# Mutational analysis of a minibinder against a transposase zinc-finger protein

The binder covered a largely hydrophobic surface on the bacterial zinc-finger protein of transposase IS204/IS1001/IS1096/IS1165, formed by the N-terminal helix, a central loop and a more distant helical region. All structures and outcomes were computed, with no experimental measurement.

Target sequence: MNSRDIISLGLGLEAPWEIKGQILDTEKVPYELRLTIKADRGAKYPCPVCGAMCKARDFKVKTWRHLNFFQHHCYITAPVPRIRCEHHGVKQITVPWASKGSKFTLLFEQAAMVLVRDKPVLTAARILEMKDKRLWPTTRERRRMWSRWSPICPEPSSPA

Starting binder, 63 residues in three helices: GLPDLSDEELDRRIEEYRRKFGPQYARALKKLVRMFRSGRISAEEHRRAHLMFNRYVKEFLAQ

Predicted complex (target, then binder):
Amino acid sequence: MNSRDIISLGLGLEAPWEIKGQILDTEKVPYELRLTIKADRGAKYPCPVCGAMCKARDFKVKTWRHLNFFQHHCYITAPVPRIRCEHHGVKQITVPWASKGSKFTLLFEQAAMVLVRDKPVLTAARILEMKDKRLWPTTRERRRMWSRWSPICPEPSSPA
Amino acid sequence: GLPDLSDEELDRRIEEYRRKFGPQYARALKKLVRMFRSGRISAEEHRRAHLMFNRYVKEFLAQ
Repeated sequence: MNSRDIISLGLGLEAPWEIKGQILDTEKVPYELRLTIKADRGAKYPCPVCGAMCKARDFKVKTWRHLNFFQHHCYITAPVPRIRCEHHGVKQITVPWASKGSKFTLLFEQAAMVLVRDKPVLTAARILEMKDKRLWPTTRERRRMWSRWSPICPEPSSPA
Repeated sequence: GLPDLSDEELDRRIEEYRRKFGPQYARALKKLVRMFRSGRISAEEHRRAHLMFNRYVKEFLAQ
């Protein structure tokens, strides 16, 4: 397995989603590895409410911050479909690698949550190379993120 | 390693990983075991991929 396959594994990519391109942007400091994910042409997507398989009506291009690849910041870009469900109207689907509304991949968020379990937020932000105010400004917000992350742990857990 | 475990032991170990490192990490490791058990990758390819994935993810967690 190569590095692209390892990244696909961490993003939870399944059919119809595939990495279709990568660009190393050397005009940024640090360099940015930008990955493009696309689905096969004509793919159908499940309605988030009922699971009925629907064709995309349109797409909105979104970008997420992902874990660094070596020294490089890593970004994921993909066209996120909106489908028209016969019973539920127009819905944006949820992609496998990120929760709705997040600027970060699930794996990035989970790494951040593990780090803040045992480290101050400023230290975790430095390791992930991001501003501490954008990660979690309070302990209450950190616990809220954990409850969203772990459905089998209904109460927010404290760091051990 | 994980590929040598029974289904029950694998589920227990994967749940431990989920609790400790999160659901995306655990899902990735479980998928890697499934790829080996289905014959899609060899035992050596599984071992190398597991080490590469751990190095990729845990470098942030070991700091």

Each variant was built from and compared with the current lead, initially the starting binder. All mutations were in the binder.

## P3Q

Pro3, in the binder's N-terminal loop, made no steady target contact. The P3Q variant was predicted to bind less tightly than the current lead and was dropped. It had no reliable pose, and the contacts did not explain the loss.

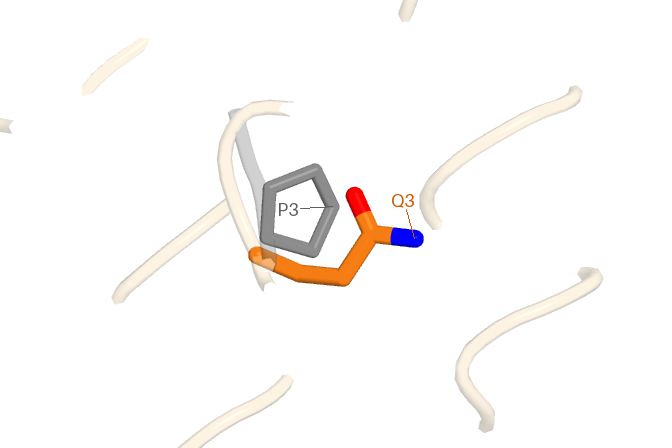
P3Q, with no target residue near enough to draw; close-ups show old side chains in gray, new ones in orange and target residues in blue. Each close-up shows one of several predicted models, with close polar atoms joined by dashes; only those that persist from model to model count as bonds in the text.

## K20Q + Q24A

Lys20 in helix 1 made a backbone hydrogen bond to target Arg117. Gln24 in helix 2 packed against target Leu106, Leu107 and Gln110, and its backbone hydrogen-bonded to Gln110. Swapped into the current lead, K20Q + Q24A greatly boosted predicted binding, and this variant became the lead.

Gln20 only grazed target Val114 and Arg117, while Ala24 kept the leucine contacts and the backbone bond. Binder Arg27 gained hydrogen bonds to the target backbone at Leu11 and Pro96, and binder Phe53 reached target Leu107. The smaller alanine may have let helix 2 settle closer, although neither mutation was tested alone.

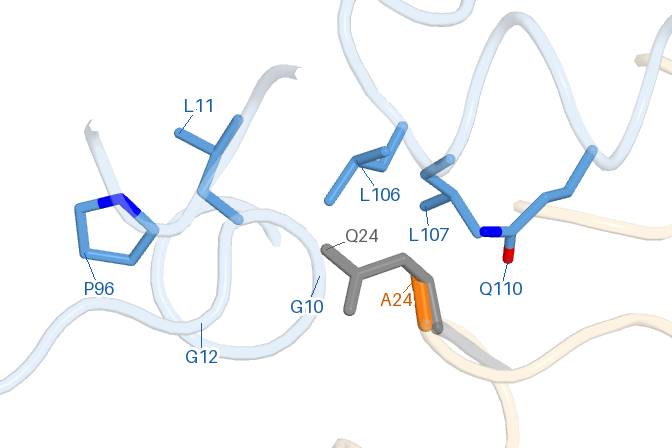
Q24A with target Leu106, Leu107 and Gln110.

## Y56F

Tyr56 in helix 3 packed against target Ile6, Leu67 and Phe69 and hydrogen-bonded to His66. Between Y56F and the current lead, the predicted advantage went to the lead by a wide margin.

Phe56 touched target Ile6, Phe69 and Phe70, but not His66 or Leu67. Binder Ile41 reached target Met1, while the binder's Arg27 and Phe53 lost their contacts with Leu11 and Leu9, respectively. The hydroxyl probably helped seat the aromatic ring, although a differently shaped side chain need not depend on the same bond.

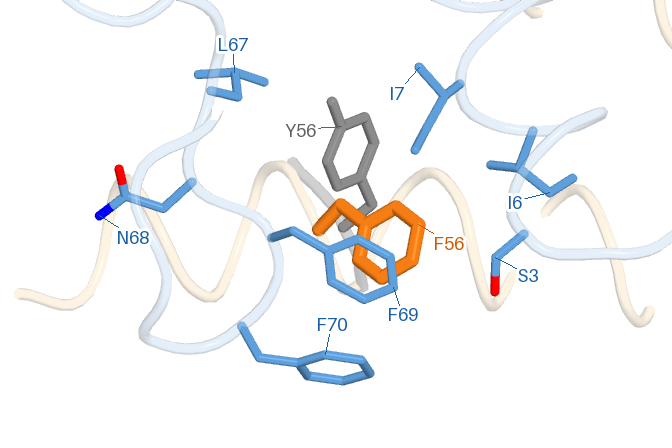
Y56F with target Ile6, Leu67, Phe69 and Phe70.

## Q63R

The binder's C-terminal Gln63 rested on target Ile127. The Q63R variant was predicted to bind far less tightly than the current lead and was discarded.

Arg63 kept that contact and made a backbone hydrogen bond to target Lys119, but binder Ala24 lost target Leu106 and binder Phe60 lost Leu115. Added positive charge may have been unwelcome near the target's basic residues.

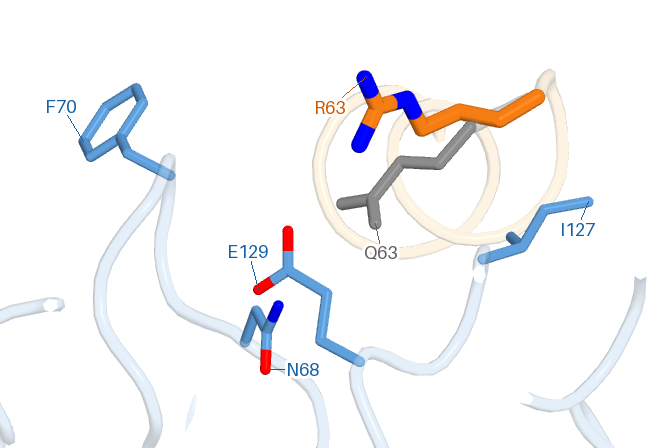
Q63R with target Asn68, Phe70, Ile127 and Glu129.

## L32I + A62G

Leu32 in helix 2 lay against target Met1 and Leu9, while Ala62 in helix 3 had no steady contact. Introducing L32I + A62G impaired predicted binding, so the lead was retained.

Ile32 touched only Leu9, and Gly62 stayed off the target. Binder Met52 picked up Met1, while binder Phe60 lost target Leu115. Either a poorer fit at position 32 or glycine's tendency to loosen a helix could have been responsible.

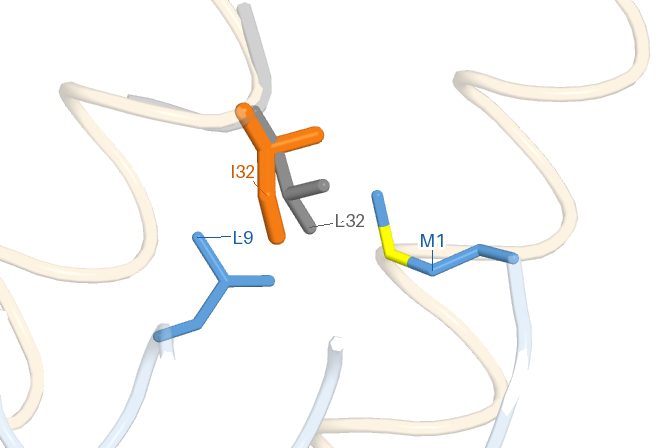
L32I with target Met1 and Leu9.

## P23A + K31S

In helix 2, Pro23 packed against target Gln110. Lys31 touched target Leu9, hydrogen-bonded to the Leu13 backbone and formed a salt bridge with Glu14. In predicted binding, P23A + K31S fell far behind the current lead and was set aside.

No dependable pose emerged. Serine lacks the reach and charge for lysine's interactions, a plausible cause, although the loss of proline may also have mattered.

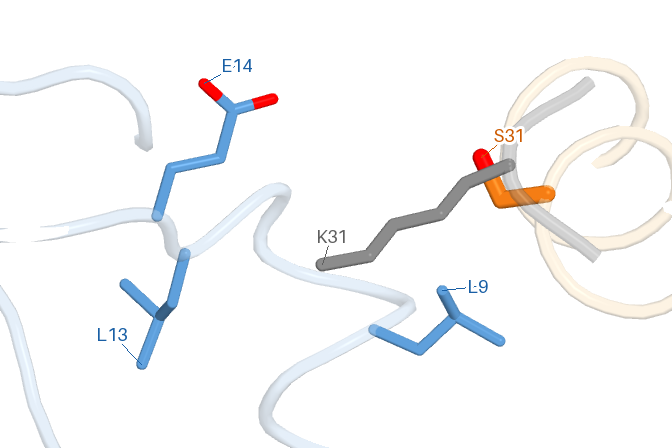
K31S with target Leu9, Leu13 and Glu14.

## R27F + M35L

Arg27 in helix 2 lay against target Gly12 and hydrogen-bonded to the backbone of Leu11 and Pro96. Met35, farther along the helix, touched target Met1. The R27F + M35L variant was predicted to bind much less tightly than the current lead and was dropped.

Its placement was uncertain. Phenylalanine cannot donate side-chain hydrogen bonds to backbone carbonyls, which probably contributed, but the effect of M35L was not separated.

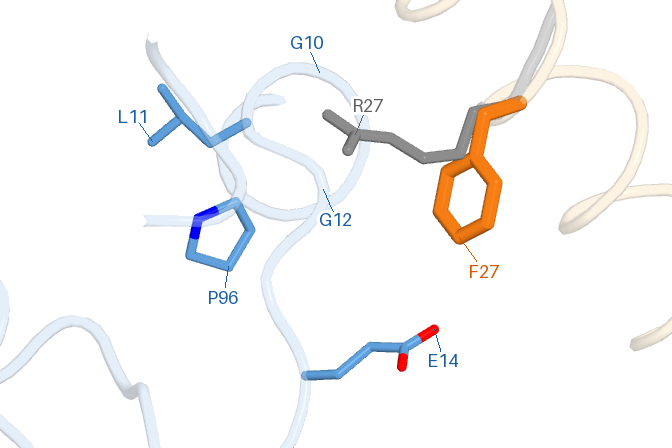
R27F with target Leu11, Gly12 and Pro96.

## Q20T + Y56L

Gln20 grazed target Val114 and Arg117, and Tyr56 contacted target Ile6, His66, Leu67 and Phe69. Placed in the current lead, Q20T + Y56L sharply impaired predicted binding and was not kept.

Thr20 remained peripheral, and Leu56 touched only target Phe69 and Phe70. Binder Met52 and Arg55 also reached Phe70, but the binder's Arg27, Phe53 and Phe60 lost target Leu11, Leu9 and Leu115, respectively. Leucine may have seated helix 3 less well, though threonine could share the blame.

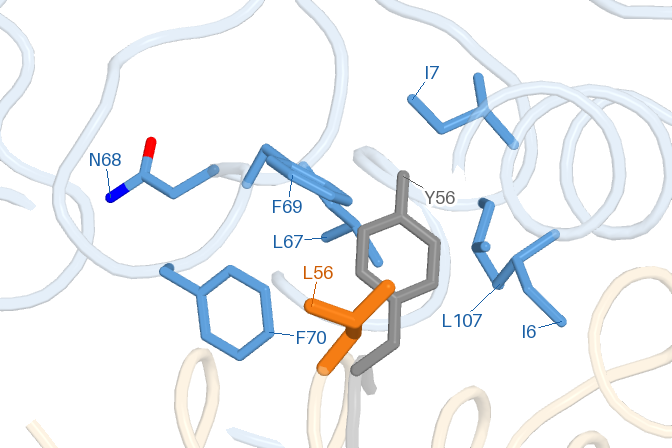
Y56L with target Ile6, Leu67, Phe69 and Phe70.

## L32M + M52L

Leu32 touched target Met1 and Leu9, and Met52 in helix 3 touched target Ile6. Against L32M + M52L, the current lead held a large predicted advantage and was retained.

Met32 lost Met1, while Leu52 kept Ile6. Binder Arg18 and Pro23 reached target Trp149, but binder Phe53 lost Leu9, and binder Phe60 lost Phe108 and Leu115. These scattered changes suggested that altered side-chain shapes had shifted the binder.

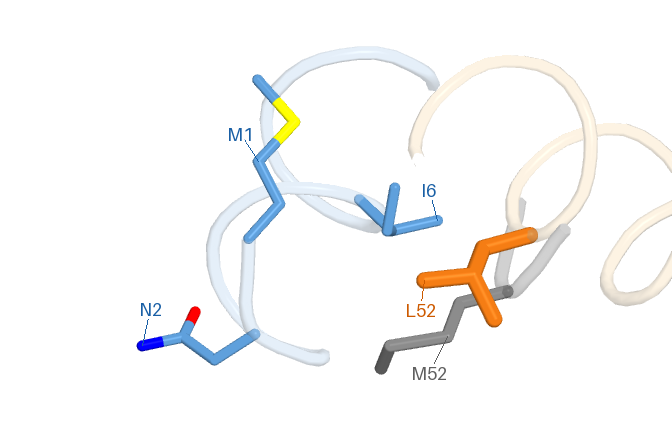
M52L with target Met1, Asn2 and Ile6.

## K31V + M52L

Lys31 engaged target Leu9, Leu13 and Glu14, while Met52 lay against target Ile6. The K31V + M52L variant was predicted to bind far less tightly than the current lead and was discarded.

It lacked a convincing pose. Valine, like serine, cannot form the salt bridge, which suggested a role for lysine's charge. However, M52L had also appeared in the preceding unfavorable pair.

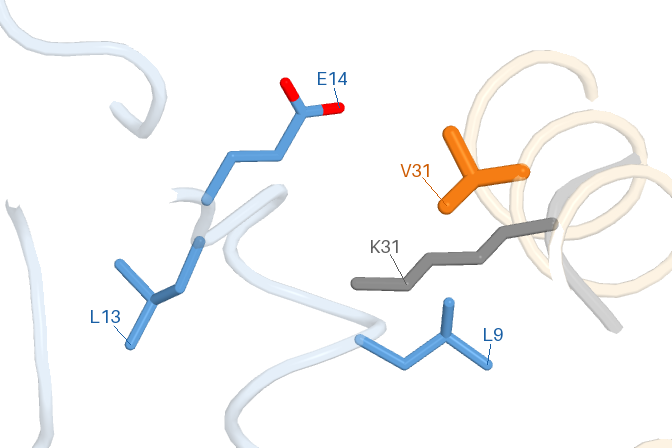
K31V with target Leu9, Leu13 and Glu14.

## A24T + A28L

In helix 2, Ala24 contacted target Leu106, Leu107 and Gln110, and Ala28 contacted target Leu9. Swapped into the current lead, A24T + A28L severely impaired predicted binding and was rejected.

The variant could not be placed reliably. Both mutations added bulk where the helix lay close to the target, so crowding was a likely cause.

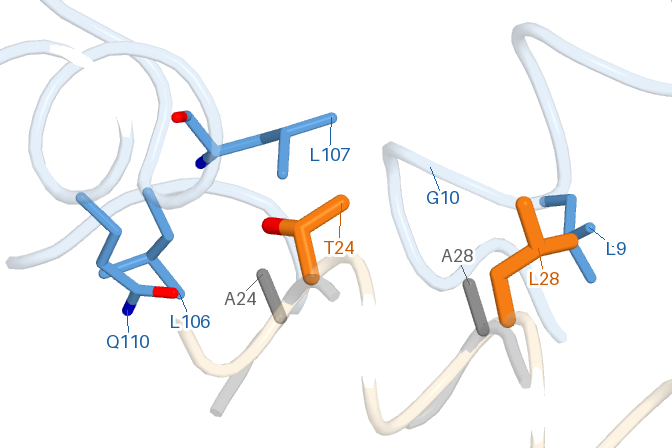
A24T + A28L, overlaid on the earlier design's pose, with target Leu9, Leu106, Leu107 and Gln110.

## Q20I + Y56S

Gln20 sat at the interface edge by target Val114 and Arg117, while Tyr56 spanned target Ile6 and the His66 loop. Compared with Q20I + Y56S, the current lead was strongly favored in predicted binding and stayed in place.

No reliable pose was found. Small, polar serine probably left the hydrophobic patch around target Phe69 poorly covered, although Q20I may have contributed.

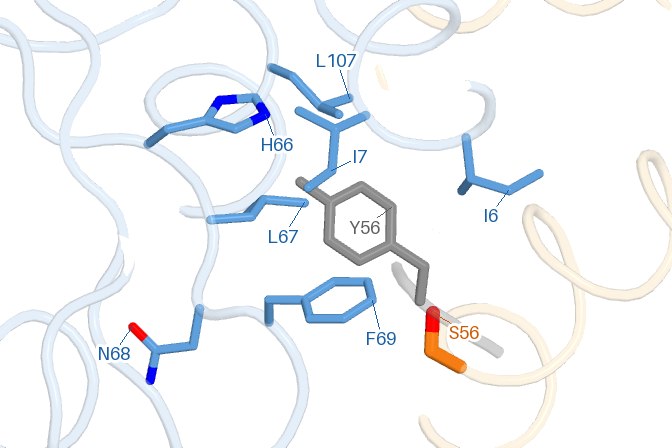
Y56S, overlaid on the earlier design's pose, with target Ile6, His66, Leu67 and Phe69.

## R27E

Arg27 touched target Gly12 and bonded to the backbone of Leu11 and Pro96. The R27E variant was predicted to bind far less tightly than the current lead and was dropped.

Glu27 made no steady contact, and the binder's Phe53 and Phe60 lost target Leu107 and Leu115, respectively. Like phenylalanine, charged glutamate cannot donate hydrogen bonds to carbonyls. This single mutation supported the inference that arginine anchored helix 2.

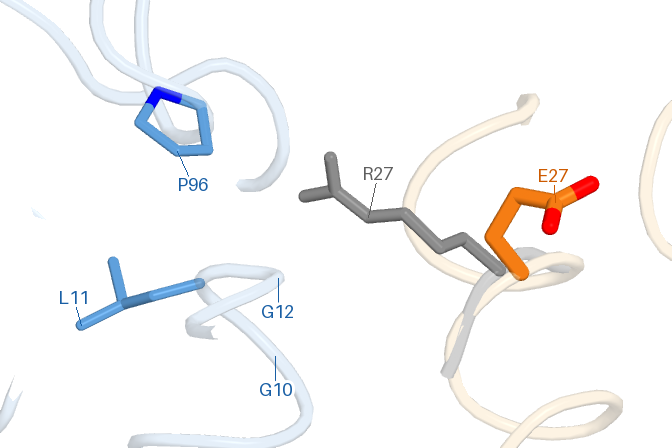
R27E with target Leu11, Gly12 and Pro96.

## L29I

Leu29 in helix 2 made no steady target contact. Introducing L29I boosted predicted binding, and this variant became the current lead.

Ile29 also stayed off the target, so the contacts offered no explanation. Altered packing within the binder was one possibility.

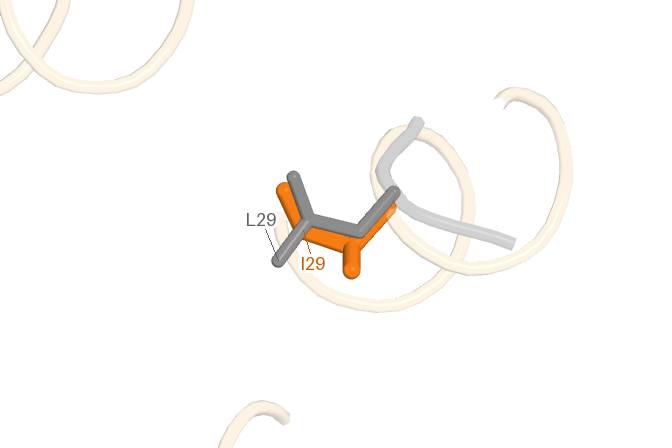
L29I, with no target residue close enough to draw.

## R47D + N54H

Neither Arg47 nor Asn54, both in helix 3, steadily touched the target. Between R47D + N54H and the current lead, the predicted advantage went to the variant, which took over as lead.

Neither new residue made steady contact. Binder Arg19 gained a backbone hydrogen bond to target Arg117, while binder Phe60 lost target Leu115. Reduced positive charge may have suited this fairly basic target, but the contacts did not establish a cause or single out either mutation.

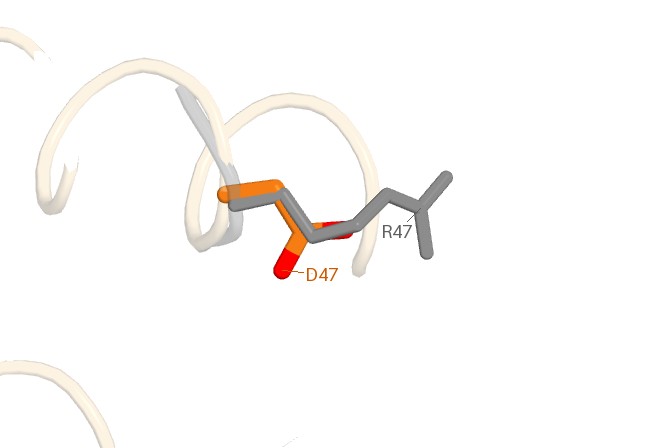
R47D, with no target residue within drawing range.

## A49V

Ala49 in helix 3 packed against target Met1. The A49V variant was predicted to bind much less tightly than the current lead and was discarded.

Its pose was uncertain. Valine is bulkier and less suited to helices than alanine, so it may have crowded the target's N-terminus or disturbed the binder's helix.

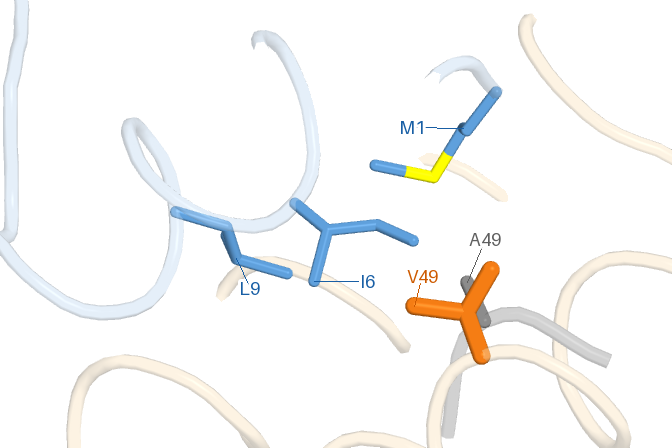
A49V with target Met1, Ile6 and Leu9.

## F60H + L61I

Near the end of helix 3, Phe60 contacted target Leu67, Asn68, Phe108 and Ala111, and Leu61 contacted target Ala111, Val114 and Leu115. Placed in the current lead, F60H + L61I greatly impaired predicted binding and was not kept.

His60 retained Leu67 and Asn68 and hydrogen-bonded to the Asn68 backbone, but lost Phe108 and Ala111. Ile61 lost Leu115. Binder Gln63 lost its backbone bond to target Arg126, while binder Arg18 and Pro23 reached Trp149. The new interactions apparently did not offset the reduced hydrophobic packing.

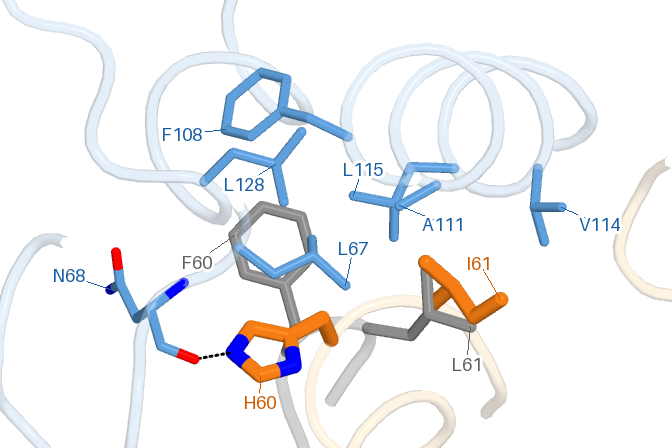
F60H + L61I with target Leu67, Asn68, Phe108, Ala111, Val114 and Leu115.

## R19L + Y56I

Arg19 in helix 1 made a backbone hydrogen bond to target Arg117, and Tyr56 contacted target Ile6, His66, Leu67 and Phe69. In predicted binding, R19L + Y56I roughly tied with the current lead, which was retained.

Leu19 only brushed Arg117, and Ile56 packed against target Phe69 and Phe70. Binder Met52 and Glu59 reached Phe70 and binder Val57 reached Leu67, while binder Phe53 lost Leu9. The His66 bond was therefore dispensable in this setting. Repacking or R19L may have compensated, but the contacts did not clearly explain why this pair fared better than the one containing Leu56.

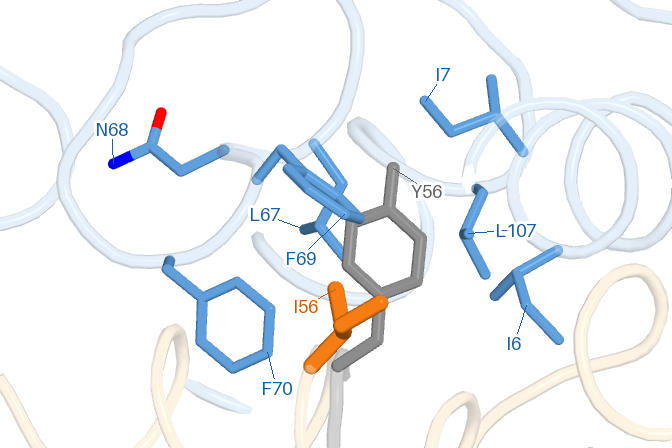
Y56I with target Ile6, Leu67, Phe69 and Phe70.

## A28Q + F60L

Ala28 touched target Leu9, and Phe60 lay among target Leu67, Asn68, Phe108 and Ala111. The A28Q + F60L variant was predicted to bind far less tightly than the current lead and was dropped.

No trustworthy pose emerged. Glutamine may have crowded Leu9, or leucine may have underfilled the phenylalanine's site.

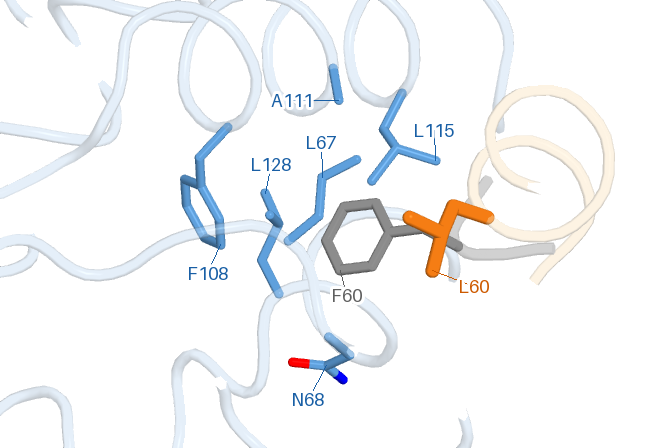
F60L, overlaid on the earlier design's pose, with target Leu67, Asn68, Phe108 and Ala111.

## Final design and target preferences

The best design combined K20Q, Q24A, L29I, R47D and N54H. It had a confidently modelled interface and was predicted to bind far more tightly than the starting binder.

Final sequence: GLPDLSDEELDRRIEEYRRQFGPAYARAIKKLVRMFRSGRISAEEHDRAHLMFHRYVKEFLAQ

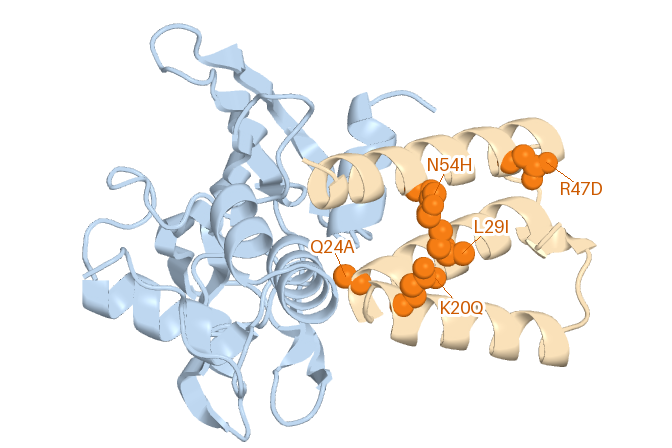
The final complex, with the target in pale blue, the binder in pale orange and side chains that differ from the start as orange spheres.

On binder helix 2, the predictions favored small residues at positions 24 and 28, facing target Leu106, Leu107 and Leu9. They also favored long, positively charged side chains at 27 and 31: arginine for the target backbone at Leu11 and Pro96, and lysine for Leu13 and Glu14. Binder Leu32 covered target Met1 and Leu9.

On helix 3, the predictions favored alanine at 49 against target Met1, with binder Met52 and Phe53 covering the target's N-terminal helix. Tyrosine at 56 suited the target's His66 loop, although isoleucine was tolerated alongside R19L. Binder Phe60 and Leu61 supplied hydrophobic bulk from target Leu67 across to Leu115.

The clearest changes to avoid, each tested alone, were glutamate at 27, valine at 49, phenylalanine at 56 and arginine at 63. Preferences at 24, 28, 31, 32, 52, 60 and 61 rested on paired mutations and were less certain, and position 53 was never varied.